Side-chain substitutions in a nanobody against a HEAT repeat-containing protein

The target was a HEAT repeat-containing protein from Myroides guanonis: MLLRWAIGNTIYITITEDDVEQILHIIQDKENGMSRQMFVAALGKTTSGKAEDVLIKLLDDDEVVVQALEALCRMKSKKSIEKILTLINHPKALVKKEAQKVLKKLS

The starting nanobody, numbered sequentially along its chain, was: QVKLQESGGGLVQPGGSLRLSCASSVPISSLFIMGWYRQAPGKQRELVAGINKKGDTLYADSVKGRFTISRDDAKNTVFLQMNSLTTEDTAVYYCNALRDTGDGLESYWGQGTQVTVSS

All structures and binding effects described here were inferred by computation rather than observed.

The first round introduced Asn52Arg in CDR2, where the asparagine grazed target Ser107. Predicted binding was far weaker than in the starting design, which remained the baseline. The variant could not be placed reliably; arginine may have been too long for this site.

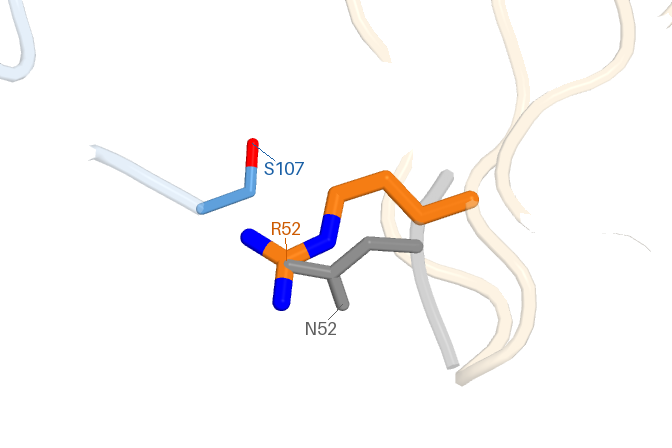
Asn52Arg beside target Ser107, with the old side chain gray, the new one orange and target residues blue. The close-ups each come from a single predicted structure, whose polar contacts are dashed; the text counts only contacts that most of the models share.

Leu105Ser altered a CDR3 residue that lay against target Gln100 and Lys104 and made a backbone hydrogen bond to Gln100. The variant performed far worse than the baseline in prediction. No dependable complex emerged, suggesting that a small polar side chain could not replace leucine's nonpolar surface.

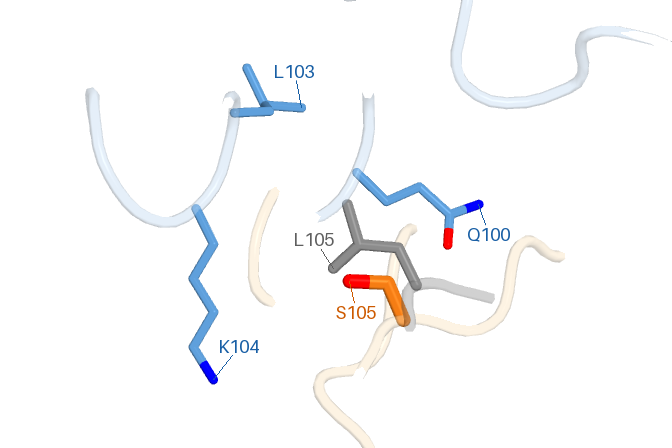
Leu105Ser with target Gln100, Leu103 and Lys104.

In CDR1, Phe32Leu replaced a ring resting on target Leu103, Lys104 and Ser107. It improved predicted binding and entered the baseline. Leucine touched Lys104 and Ser107 and may have fitted more easily, although the contacts alone did not explain the gain.

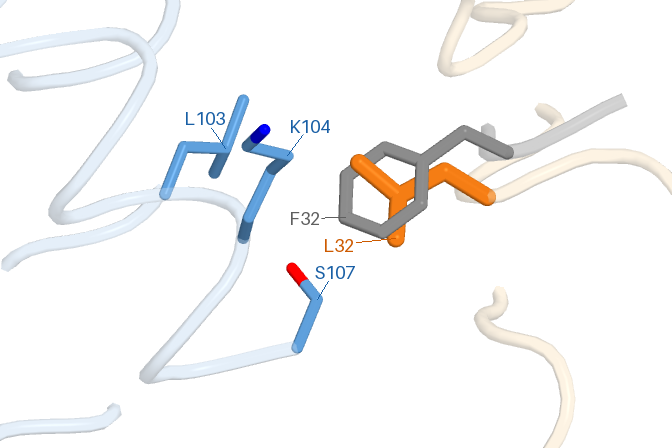
Phe32Leu with target Leu103, Lys104 and Ser107.

Leu105Ile exchanged the leucine on target Gln100 and Lys104 for its isomer. The computed result was an improvement, and the substitution was kept. Isoleucine preserved those contacts and added target Leu103, while binder Gly102 and Gly104 gained backbone hydrogen bonds to target Lys104. Branching nearer the backbone probably seated the loop better against the helix.

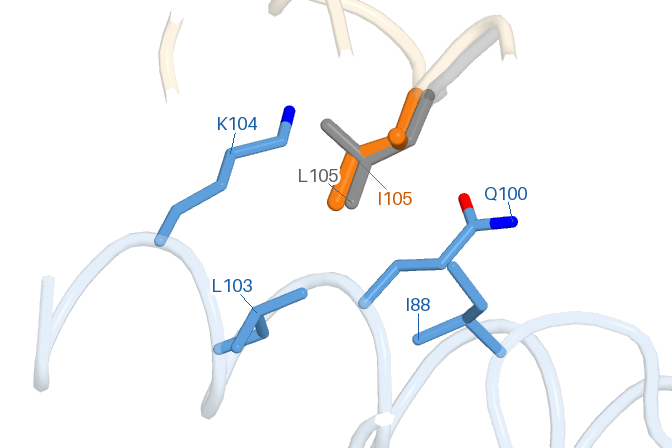
Leu105Ile with target Ile88, Gln100, Leu103 and Lys104.

Ile105Ser then replaced the side chain contacting target Gln100, Leu103 and Lys104. It appeared highly detrimental to modelled binding. Serine again gave no reliable arrangement, consistent with a need for hydrophobic bulk.

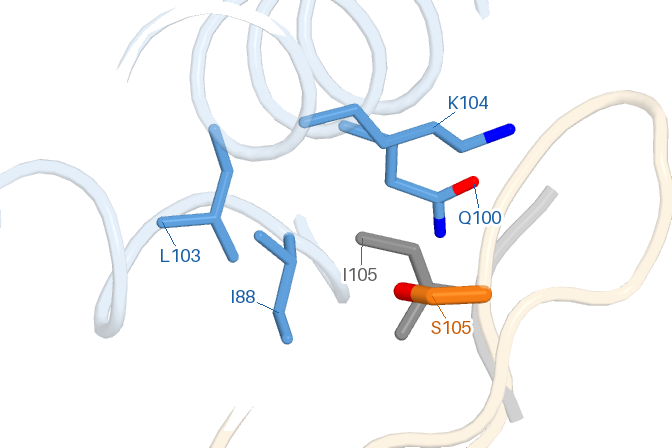
Ile105Ser superimposed on the baseline complex, with target Ile88, Gln100, Leu103 and Lys104.

The next round combined Leu32Phe, Lys54Tyr, Asp100Glu and Ile105Phe. In the baseline, Leu32 touched target Ser107, CDR2 Lys54 lay near the like-charged target Lys78, CDR3 Asp100 formed a salt bridge with target Lys104, and Ile105 held its helix contacts. Predicted binding was much weaker. No binding mode could be trusted and no single substitution could be blamed, though both earlier gains had been overwritten.

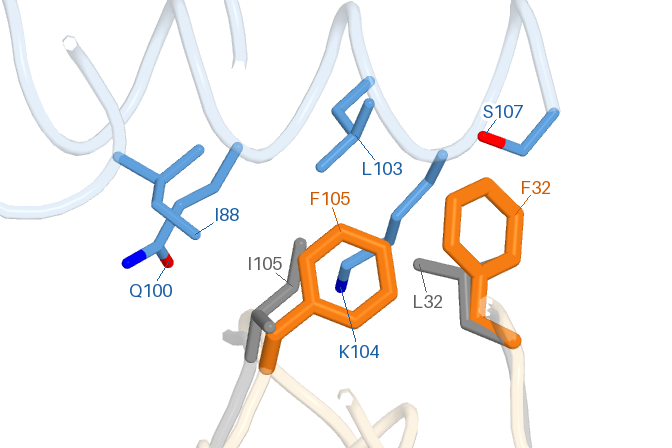
Ile105Phe and Leu32Phe superimposed on the baseline complex, with target Ile88, Gln100, Leu103, Lys104 and Ser107.

Ile105Ala shortened the side chain on target Gln100, Leu103 and Lys104 to a methyl group. This variant was computed to perform worse than the baseline. Alanine still touched Gln100 and Lys104 but lost Leu103 and the hydrogen bond. Binder Leu32 and Leu98 lost contact with target Ser107 and Ile88, respectively, while binder Ile33 reached target Leu85, and binder Tyr37 met target Ile88 and hydrogen-bonded to the Leu85 backbone. The nanobody apparently shifted without recovering what isoleucine had supplied.

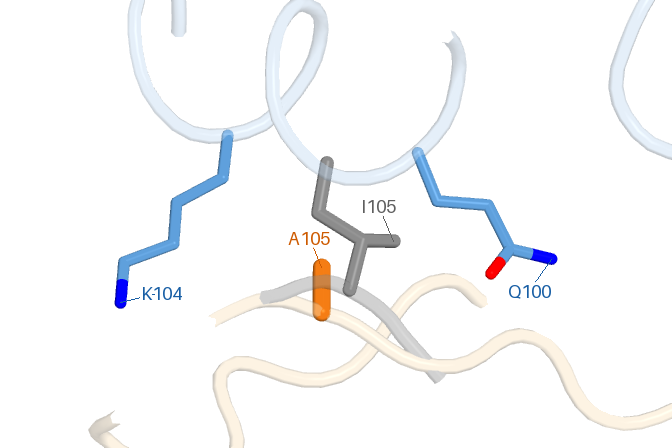
Ile105Ala with target Gln100 and Lys104, the earlier binder superimposed on the variant complex.

Ile33Thr, Leu98Ile, Gly102Lys and Gly104Asp were introduced together. CDR1 Ile33 had contacted target Leu103 and Ser107, CDR3 Leu98 had covered target Ile88, and both glycines had bonded through their backbones to target Lys104. The set severely impaired predicted binding. No credible complex was obtained; poorer nonpolar packing and a less flexible loop were both possible causes.

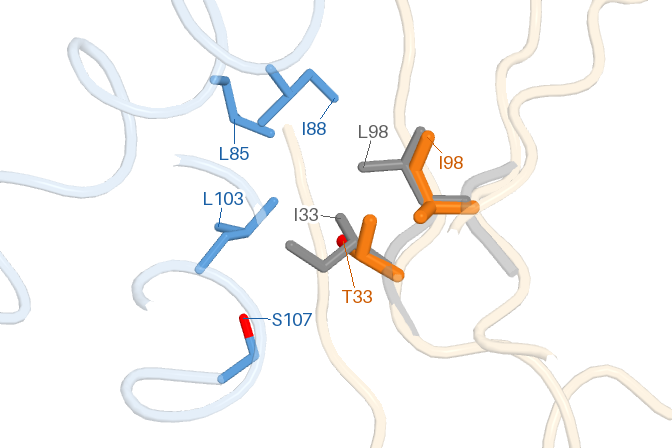
Leu98Ile and Ile33Thr superimposed on the baseline complex, with target Leu85, Ile88, Leu103 and Ser107.

Asp100Glu, Gly102Gln, Gly104Glu and Ile105Leu changed four CDR3 residues that all engaged target Lys104. The predicted result was a large setback. Glu100 kept the salt bridge, but both hydrogen bonds from the glycine positions disappeared, and Leu105 missed target Leu103. The contacts gained with isoleucine were thus undone, perhaps partly because the loop needed glycine's conformational freedom.

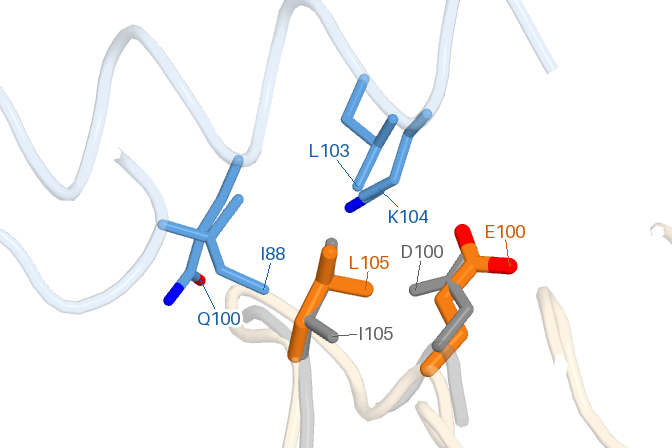
Ile105Leu and Asp100Glu with target Ile88, Gln100, Leu103 and Lys104.

Another round joined Ile33Lys, Asn52Arg, Leu58Asn and Ile105Val. The two isoleucines had shared target Leu103, Asn52 had skimmed target Ser107, and CDR2 Leu58 had rested on target Ile81. The combination appeared very harmful to modelled binding. Its placement was uncertain, and since Asn52Arg alone had been damaging, little could be concluded about valine or the two polar replacements.

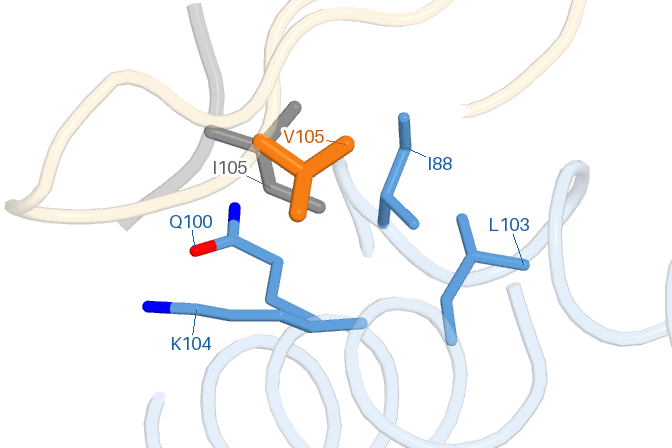
Ile105Val with target Ile88, Gln100, Leu103 and Lys104.

Ser107Gln lengthened a binder CDR3 residue with no consistent target contact. Predicted binding was about as strong as in the baseline, which was retained. Glutamine only brushed target Ile88 and Asn89, presumably too lightly to matter.

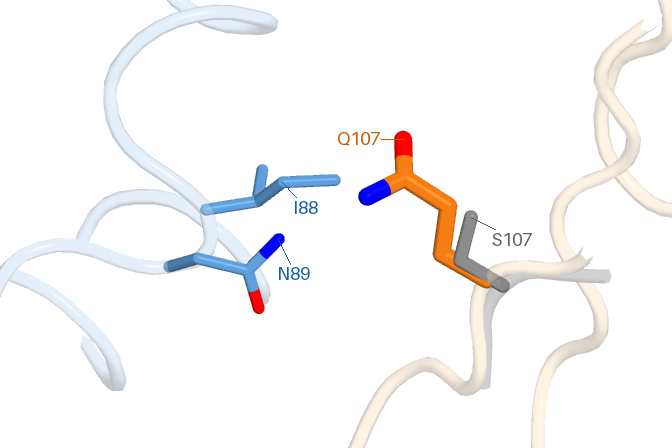
Binder Ser107Gln with target Ile88 and Asn89.

Asp100Trp replaced the carboxylate paired with target Lys104. The variant performed far worse in prediction and had no well-defined position on the target. Loss of the charge pair, the bulk of the indole ring, or both could have been responsible.

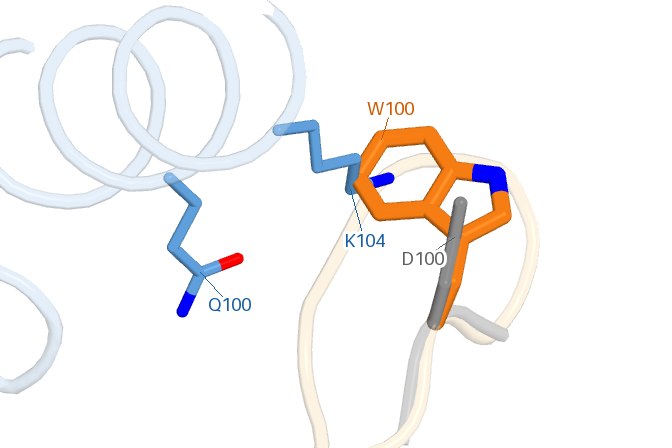
Asp100Trp superimposed on the baseline complex, with target Gln100 and Lys104.

Ile105Phe, now on its own, put a ring in place of the side chain on target Gln100, Leu103 and Lys104. It greatly impaired computed binding, leaving no reliable complex. Taken with the serine, alanine and leucine variants, this suggested that size and shape mattered alongside hydrophobicity.

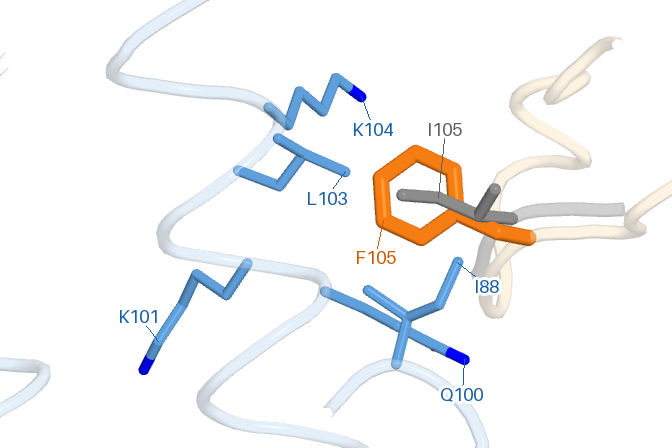
Ile105Phe with target Ile88, Gln100, Lys101, Leu103 and Lys104.

Tyr59Asp altered a CDR2 residue in marginal contact with target Glu82. The change was predicted to be roughly neutral and was not adopted. Aspartate remained equally peripheral, probably too distant for much charge repulsion.

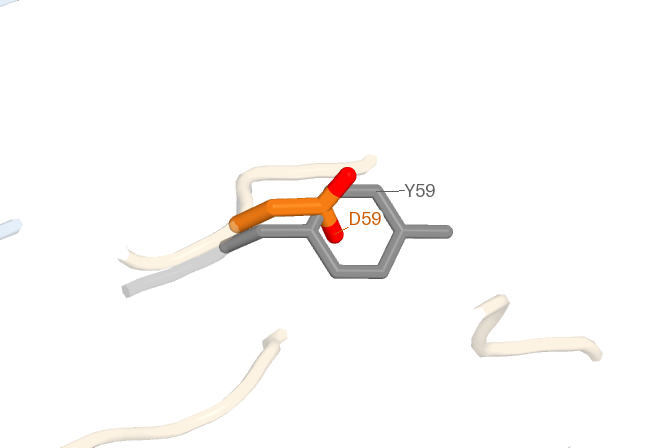
Tyr59Asp, with no target residue near enough to be drawn.

Ile33Met, Asp56Glu, Glu106Asp and Ser107Gln were then combined. Ile33 had lain on target Leu103 and Ser107, CDR2 Asp56 had scarcely reached target Lys78, and binder residues 106 and 107 had lacked stable contacts. The set appeared beneficial to predicted binding and became the baseline. Met33 packed against target Leu85 instead, and the longer Glu56 formed a salt bridge with Lys78. Asp106 stayed clear of the target, Gln107 grazed target Ile88 and Asn89, and binder Gly104 lost its hydrogen bond. Methionine and glutamate were the likeliest contributors, but neither was tested alone.

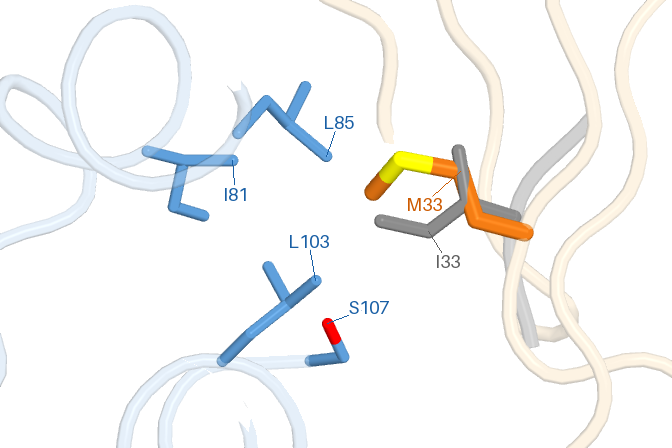
Ile33Met with target Ile81, Leu85, Leu103 and Ser107.

Gln107His replaced the binder glutamine that lightly touched target Ile88 and Asn89. Predicted binding was weaker than in the baseline. Yet histidine packed against both residues and hydrogen-bonded to Asn89, and binder Gly104 regained its bond to target Lys104, so the contacts did not account for the decline.

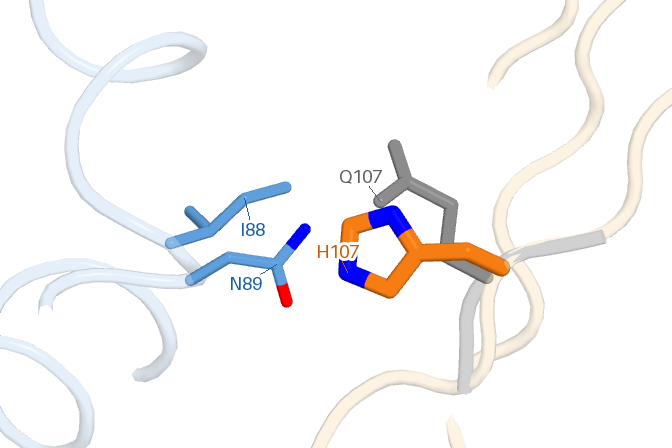
Gln107His with target Ile88 and Asn89.

Glu56Leu, Asp103Trp, Gly104Asn and Gln107Ala together replaced the partner of target Lys78 and three CDR3 residues with only faint contacts. The variant was computed to perform worse than the baseline. Leu56 could not form the salt bridge, Ala107 made no lasting contact, and binder Gly102 lost its bond to target Lys104. A new backbone hydrogen bond between Trp103 and target Lys97, which Asn104 also grazed, apparently did not compensate.

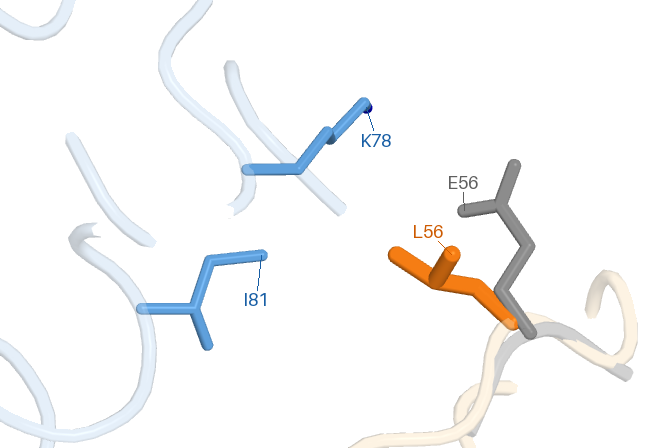
Glu56Leu with target Lys78 and Ile81.

The best design therefore carried Phe32Leu, Ile33Met, Asp56Glu, Leu105Ile, Glu106Asp and Ser107Gln. It was predicted to bind far better than the starting nanobody, although its interface was modelled with only moderate confidence. Its sequence was: QVKLQESGGGLVQPGGSLRLSCASSVPISSLLMMGWYRQAPGKQRELVAGINKKGETLYADSVKGRFTISRDDAKNTVFLQMNSLTTEDTAVYYCNALRDTGDGIDQYWGQGTQVTVSS

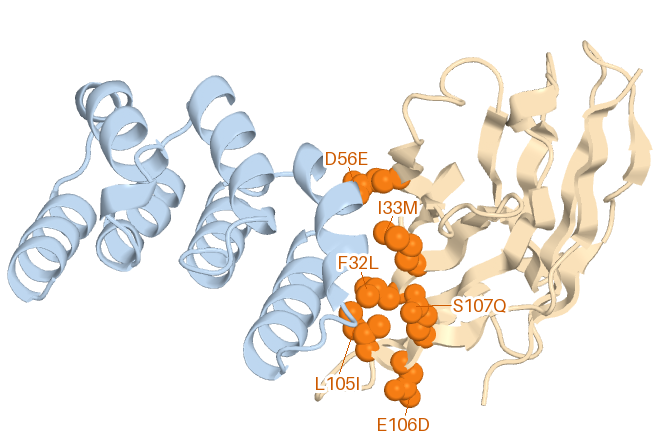
The final complex, with the target pale blue, the binder pale orange and the substituted side chains as orange spheres.

Overall, the predictions favored medium-sized, nonaromatic hydrophobic side chains against the target's helices. The clearest preference was for isoleucine at binder position 105, against target Gln100, Leu103 and Lys104, followed by leucine over phenylalanine at position 32. Binder Met33, Leu58, Leu98 and framework Leu47 covered target Leu85, Ile81, Ile88 and Glu82, respectively, though their individual contributions were not established. The favored design also met the target's lysines with acidic residues, Asp100 for Lys104 and Glu56 for Lys78, and kept Gly102 for a backbone bond to Lys104.

The predictions argued against serine, alanine or phenylalanine at binder position 105, arginine at 52, tryptophan at 100 and histidine at 107. Every variant that replaced the CDR3 glycines at 102 or 104 also fared worse, although always alongside other substitutions. Additional contacts at the edge of the interface did not by themselves improve predicted binding.